How does a binder grip a surface where oily and polar groups sit side by side? It has to cover hydrophobic side chains without stranding the charges and amides next to them. Here that surface is a largely helical patch on a bacterial mRNA interferase toxin of the RelE/StbE family, and the binder is a nanobody.

Target sequence: MYKIEYHKQVFKDLDKIPNDIVEKIAKVIKELLDNPFPWRHKKLSGKLNTYRVRVGEYRIIYIISQQENKIRIMRVRHRKDIYRHMDF

Starting nanobody: QVQLVESGGSLVQPGGSLRLSCAASGRTFLLRNMGWFRQAPGKEREFVAAIDLILGPINYADSAKGRFTLSRDNTKNTVYLQMNSLKPDDTAVYYCAARRSSSPTFVEEEVDYWGQGTQVTVSS

The predicted pose of the binder on its target:
């Protein structure tokens, strides 16, 4: 059974997004508990166990650790910004 | 406009428990975060606990961890603070606080709405 963790930067990312869209993003994040590989997901090249999933114009970037049973939400970024400077 | 109304403050003995409630009304769709601050006599108001209303994570001050539990009722726009193992140092006015941002640091300067406060007294 997976647990969701949020990197601190996610809260700053979401502060720039209207609440109604943040609610849609939160729903998709919760759905990752049931299926961490939804049909809208994609594995990110060059990063271990790192994925993104699409919600409208935004992308949720997450890391899966099966050993810890955790899904760690790292960033929520606009599609045009997803590959710009990633510190994780 | 958002209104916050606290309730549940009381006099309790050391080691006792108390449950505080904060009901939000008005334009509650604006809120991202709700929580509690407290102010003891002669001290600055300090953070106790807060919840991200959309994502769900809860943050506690070190003084509250293990003894206090924040929860909410999604159907009533209400948050609760369950306070266990109360100590005289917990004596304070407890304020409900709400804001429109979900920054991981919940500081007094970022609070958009305050309640009137409810007094908690732990007699020694």
């Amino acid at each position: 059974m997976y647990k969701i963790e949020y990197h601190k930067q996610v809260f700053k990312d979401l502060d720039k997004i209207p609440n109604d869209i943040v609610e849609k993003i939160a729903k998709v994040i919760k759905e990752l508990l049931d299926n961490p590989f939804p049909w809208r997901h994609k594995k990110l090249s060059g990063k271990l166990n790192t994925y993104r999933v699409r919600v409208g114009e935004y992308r949720i970037i997450y890391i899966i650790s099966q050993q810890e049973n955790k899904i760690r939400i790292m960033r929520v970024r606009h599609r045009k910004d997803i590959y710009r400077h990633m510190d994780f | 406009q958002v209104q916050l109304v606290e309730s549940g403050g009381s006099l309790v003995q050391p080691g006792g428990s108390l449950r505080l409630s904060c009901a939000a009304s008005g334009r509650t769709f604006l809120l991202r975060n709700m929580g509690w601050f407290r102010q003891a006599p002669g001290k600055e108001r300090e953070f106790v606990a807060a919840i991200d209303l959309i994502l769900g994570p809860i943050n506690y001050a070190d003084s509250a961890k293990g003894r206090f539990t924040l929860s909410r009722d999604n159907t009533k726009n209400t948050v609760y603070l369950q306070m266990n193992s109360l100590k005289p140092d917990d004596t304070a006015v407890y304020y409900c606080a709400a804001r429109r941002s979900s920054s991981p640091t919940f500081v007094e300067e970022e609070v958009d709405y305050w309640g009137q406060g409810t007094q908690v007294t732990v007699s020694s």

All structures and binding effects here are computed predictions, not measurements. Residues are numbered sequentially along each chain, without an antibody numbering scheme.

At the outset, the nanobody's CDR1 and CDR3 loops hydrogen-bond around the target's Asp15 and Asn19, while CDR2 lies across a hydrophobic patch that includes Tyr6, Phe11 and Leu14. Each candidate is compared with the parent sequence, the best design up to that point.

## Lysine at 32

What does lysine in place of Arg32 do? This CDR1 arginine forms a salt bridge with the target's Asp15, hydrogen-bonds to the backbone of Leu14 and Ile17, and both touches and hydrogen-bonds to Asn19.

Prediction: The candidate ranks far lower, with no reliable pose. Lysine keeps the charge, but probably cannot match the spread of hydrogen bonds from arginine's flat guanidinium group.

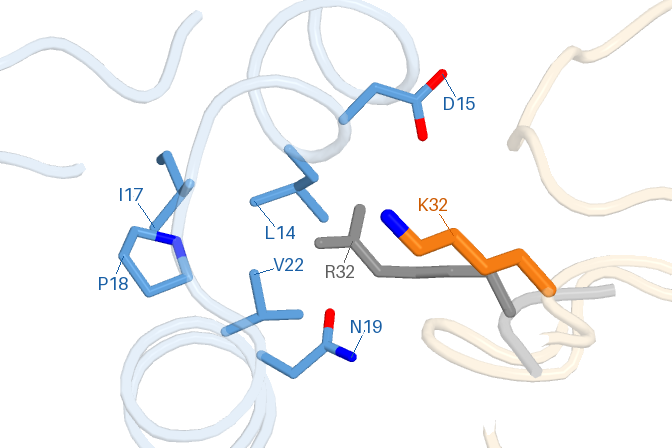
Lysine in place of Arg32 near target Leu14, Asp15, Ile17 and Asn19, with the old side chain gray, the new one orange and target residues blue. Throughout, dashed lines are the polar contacts of just the one model drawn; some don't hold up in repeat predictions, and the text doesn't count them.

## Asparagine at 32

Can asparagine in place of Arg32 serve the same stretch of target, from Leu14 to Asn19?

Prediction: It underperforms badly in silico, and its placement is uncertain. A short, neutral amide likely lacks the reach for this network.

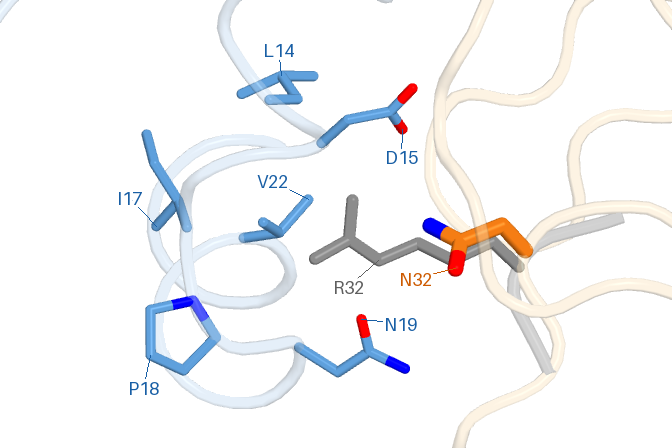
Asparagine in place of Arg32, overlaid on the parent's pose near target Leu14, Asp15, Ile17 and Asn19.

## Lysine at 102

In CDR3, Ser102 hydrogen-bonds through its backbone to the target's Asp15. How does lysine in place of Ser102 fare?

Prediction: This candidate comes out far behind. No trustworthy pose emerges, so contacts cannot explain why, but a positive charge near Asp15 is evidently not enough.

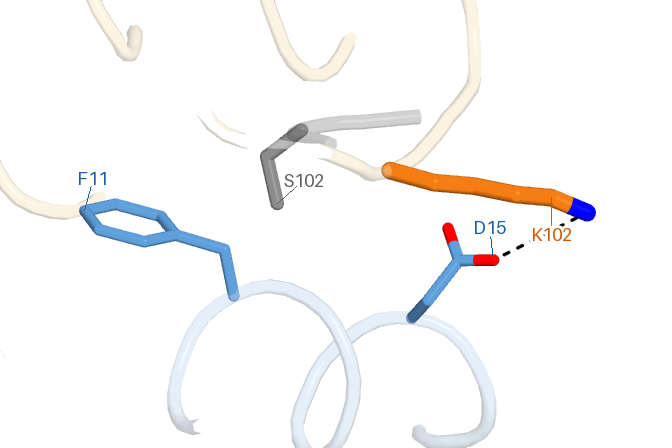
Lysine in place of Ser102, with target Phe11 and Asp15.

## Tyrosine at 55

Leu55 of CDR2 nestles against the target's Tyr6, Phe11, Leu14 and Ala26. What follows from tyrosine in place of Leu55?

Prediction: The two rank about level, and the parent sequence stays. The nanobody docks differently, however, with Tyr55 touching the target's Lys3 and Glu5 and hydrogen-bonding to the latter. The tie therefore does not show that a ring fits leucine's site.

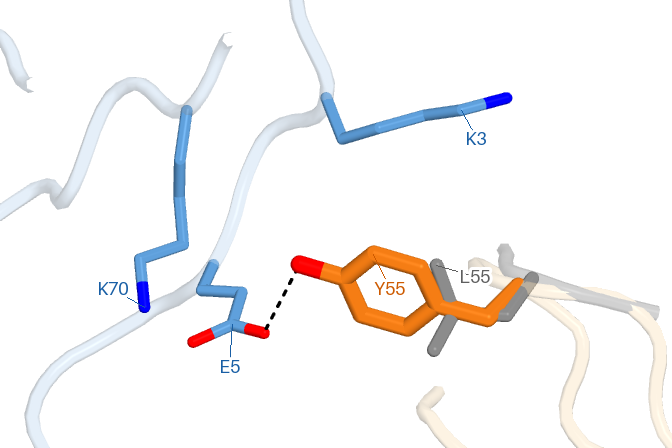
Tyrosine in place of Leu55, with the old binder overlaid on the new pose near target Lys3, Glu5 and Lys70.

## Glutamine at 54

Ile54, also in CDR2, rests on the target's Asn19, Val22 and Glu23. Does glutamine in place of Ile54 suit those partly polar neighbors?

Prediction: Glutamine ranks lower and yields no dependable pose. A flexible amide may offer too little nonpolar surface to Val22.

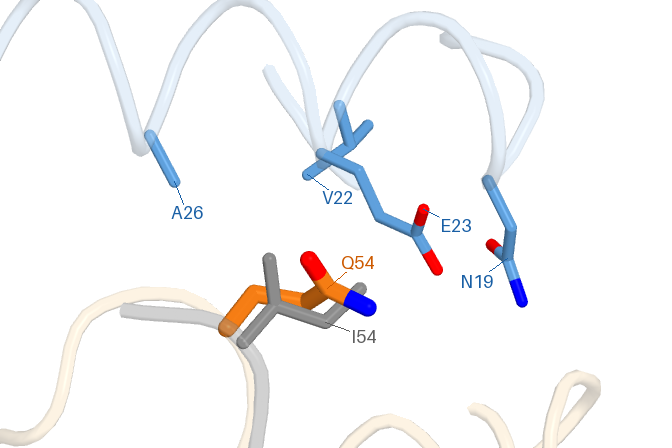
Glutamine in place of Ile54, with target Asn19, Val22, Glu23 and Ala26.

## Asparagine at 55

What about asparagine in place of Leu55, the residue covering the target's Tyr6, Phe11, Leu14 and Ala26?

Prediction: The candidate falls behind, without a well-defined pose. Asparagine resembles leucine in outline, but burying its amide on a hydrophobic patch is probably costly.

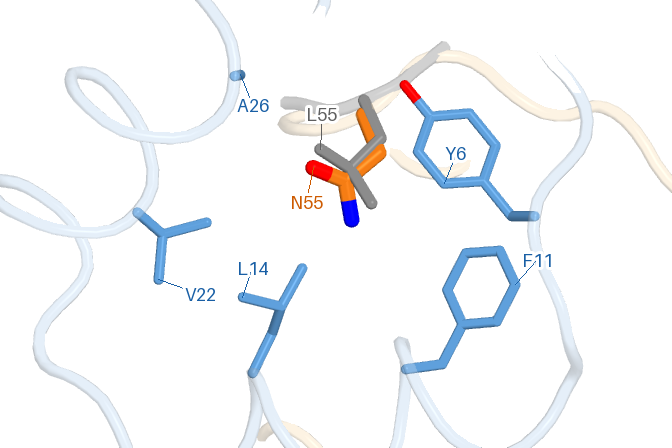
Asparagine in place of Leu55, overlaid on the parent's pose near target Tyr6, Phe11, Leu14 and Ala26.

## Isoleucine at 55

How does isoleucine in place of Leu55 do against that same patch?

Prediction: It underperforms in silico, again with uncertain docking. Isoleucine is equally oily but branches closer to the backbone, suggesting that shape matters here too.

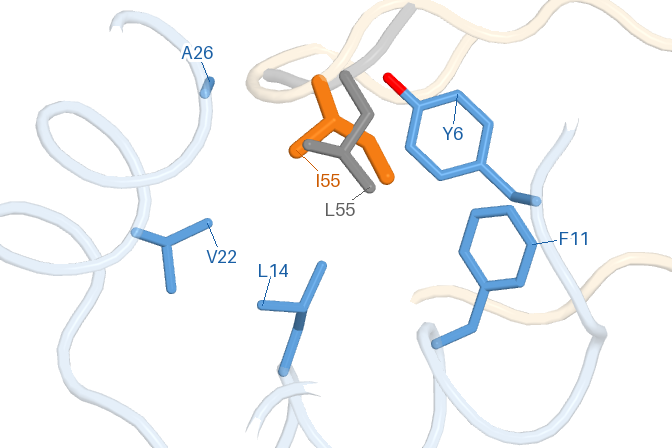
Isoleucine in place of Leu55, with target Tyr6, Phe11, Leu14 and Ala26.

## Tyrosine at 54

What happens with tyrosine in place of Ile54, which lies on the target's Asn19, Val22 and Glu23?

Prediction: Tyrosine comes out ahead, and this candidate becomes the parent sequence. The ring meets the same residues, plausibly covering them more broadly. Elsewhere, the binder's Ser101 gains a hydrogen bond to target Asp15.

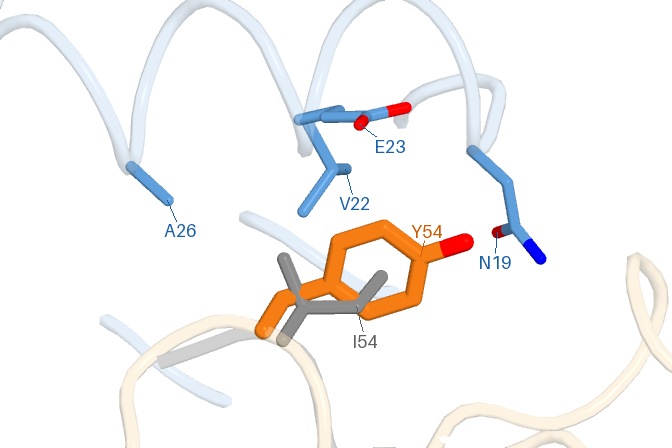
Tyrosine in place of Ile54, with target Asn19, Val22, Glu23 and Ala26.

## Asparagine at 55, beside Tyr54

Leu55 still covers the target's hydrophobic patch. With Tyr54 next door, what does asparagine in place of Leu55 do?

Prediction: It ranks lower. The nanobody shifts to another pose, where Asn55 has no consistent contact with the target. That fits the idea that leucine anchors the original arrangement.

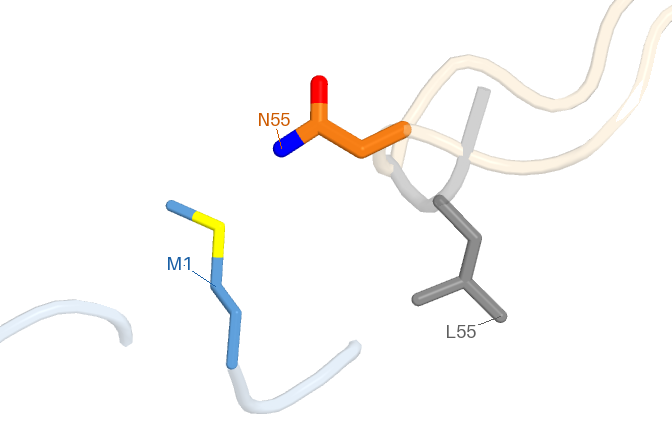
Asparagine in place of Leu55, with the old binder overlaid on the new pose near target Met1.

## Lysine at 32, with Tyr54

Arg32 still ties together the target's Leu14, Asp15, Ile17 and Asn19. How does lysine in place of Arg32 fare in this background?

Prediction: The candidate trails the parent sequence. Lys32 keeps the links to Asn19 and the Leu14 backbone but loses the Asp15 salt bridge and the Ile17 hydrogen bond. Its amine apparently spans less than a guanidinium does.

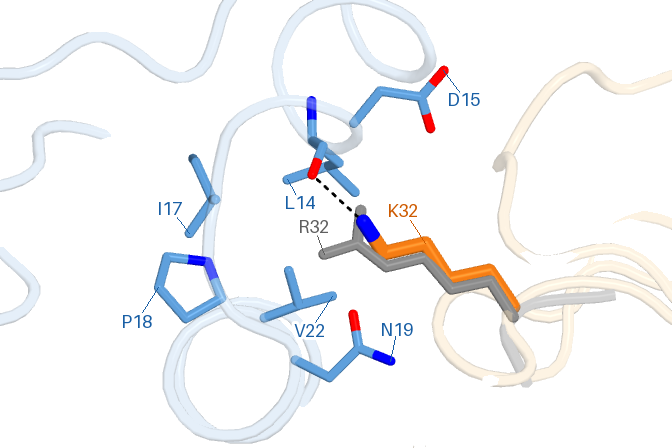
Lysine in place of Arg32, with target Leu14, Asp15, Ile17 and Asn19.

## Asparagine at 52

Asp52 in CDR2 sits against the target's Phe11. What changes with asparagine in place of Asp52?

Prediction: The substitution outperforms in silico and is carried forward. Asn52 only grazes Phe11, the binder's Arg32 stops packing against Asn19, and Ser101 loses its hydrogen bond to Asp15. These contacts do not explain the gain, though removing a charge beside a hydrophobic ring may help.

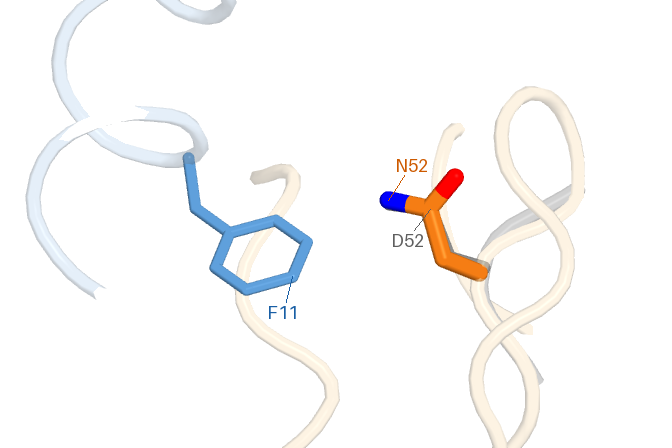
Asparagine in place of Asp52, with target Phe11.

## Tyrosine at 104

In the current parent sequence, Pro104 of CDR3 also leans on the target's Phe11. What is the effect of tyrosine in place of Pro104?

Prediction: Tyrosine comes out behind. It still touches Phe11, and Ser101 regains its bond to target Asp15, so the contacts offer no clear cause. Proline's rigidity may help shape the loop.

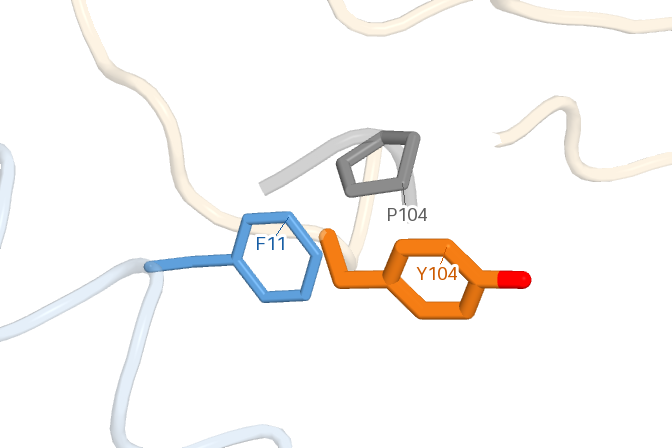
Tyrosine in place of Pro104, with target Phe11.

## Histidine at 102

Ser102 now touches the target's Phe11 and hydrogen-bonds to Asp15 through both backbone and side chain. What does histidine in place of Ser102 bring?

Prediction: Histidine ranks higher and joins Asn52 and Tyr54 in the parent sequence. It keeps the backbone bond and packs against Phe11, Leu14 and Asp15. A compact, polar ring may suit this mixed surface better than lysine's long, charged chain.

The neighbors adjust too. The binder's Tyr54 gains a hydrogen bond to Asn19 and Ser101 one to Asp15, while Arg32 gives up its salt bridge and its bonds to the target backbone.

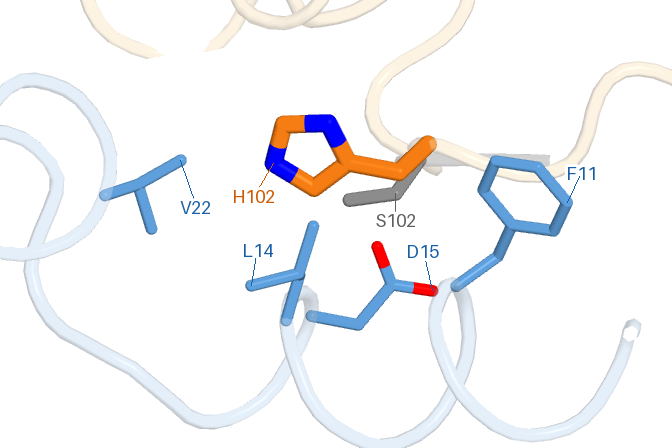
Histidine in place of Ser102, with target Phe11, Leu14, Asp15 and Val22.

## Arginine at 101

Ser101 in CDR3 hydrogen-bonds to the target's Asp15. How does arginine in place of Ser101 compare?

Prediction: The ranking is essentially unchanged, so serine stays. Arg101 lies against Asp15 and forms a salt bridge, and the binder's Pro57 picks up contact with Phe11. The cost of ordering and desolvating arginine may cancel the benefit.

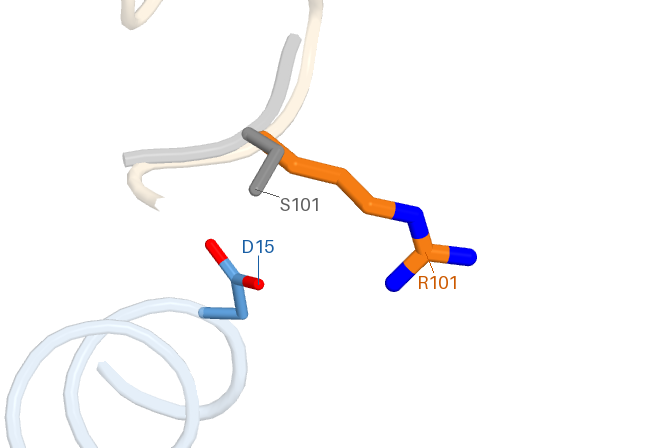
Arginine in place of Ser101, with target Asp15.

## Serine at 54

Tyr54 covers the target's Asn19, Val22 and Glu23 and hydrogen-bonds to Asn19. What results from serine in place of Tyr54?

Prediction: Serine ranks far lower. It hydrogen-bonds to Glu23, but the packing disappears, as does the backbone bond from the binder's Phe29 to Asn19. Together with the glutamine result, this suggests a need for broad nonpolar surface.

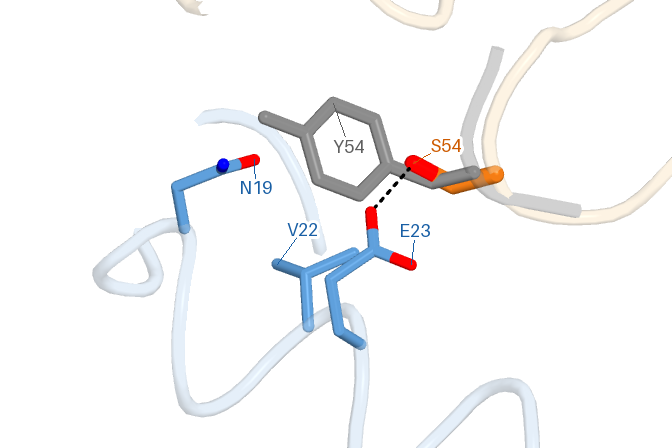
Serine in place of Tyr54, with target Asn19, Val22 and Glu23.

## Alanine at 101

Ser101 offers its hydroxyl to the target's Asp15. What does alanine in place of Ser101 do?

Prediction: It runs about even with the parent sequence, which is retained. Ala101 hardly reaches Asp15, while the binder's Pro57 and Ser103 gain contact with Phe11. Serine's hydrogen bond appears dispensable.

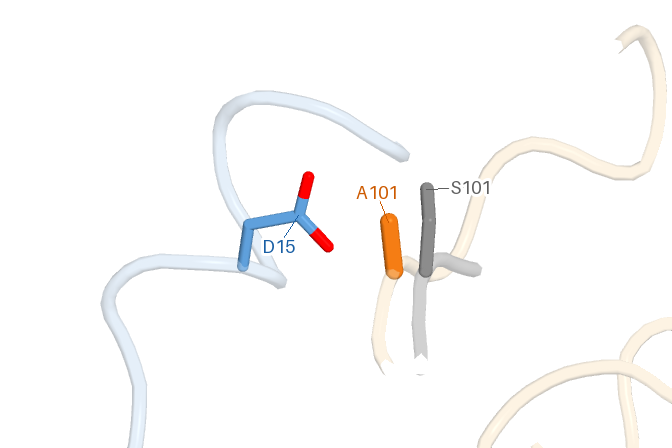
Alanine in place of Ser101, with target Asp15.

## What this target wants

The best design carries asparagine in place of Asp52, tyrosine in place of Ile54 and histidine in place of Ser102. It ranks far higher than the starting nanobody, with a confidently predicted interface.

Final nanobody: QVQLVESGGSLVQPGGSLRLSCAASGRTFLLRNMGWFRQAPGKEREFVAAINLYLGPINYADSAKGRFTLSRDNTKNTVYLQMNSLKPDDTAVYYCAARRSHSPTFVEEEVDYWGQGTQVTVSS

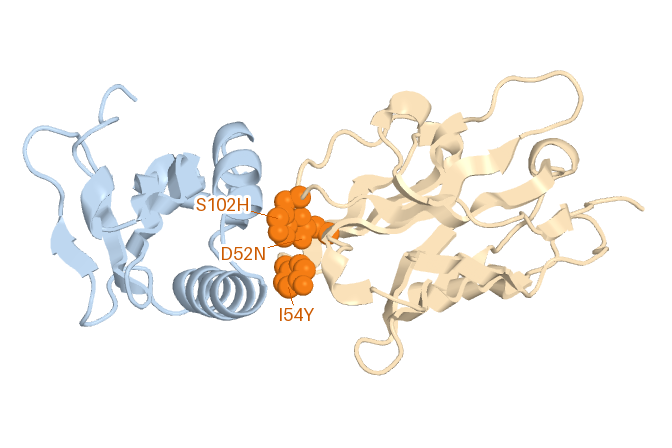
The final complex, with the target pale blue, the binder pale orange and side chains that differ from the start as orange spheres.

The predictions favor close coverage of the target's hydrophobic surface. That means leucine at binder position 55 against Tyr6, Phe11, Leu14 and Ala26, and a tyrosine ring at 54 over Asn19, Val22 and Glu23. Around Phe11, they prefer histidine at 102, proline at 104 and neutral asparagine at 52.

On the polar side, the target's Asn19 hydrogen-bonds with the binder's Arg32, Tyr54 and Phe29 backbone, and Asp15 with Ser101 and the His102 backbone. Arginine is the favored residue at 32, although its replacements were tested only before His102 pared back its contacts. Position 101 is forgiving, accepting serine, alanine or arginine.

The predictions argue against serine or glutamine at 54, asparagine or isoleucine at 55, lysine or asparagine at 32, and tyrosine at 104. Nor do they reward adding positive charge near Asp15, which makes little difference at 101 and fares badly at 102.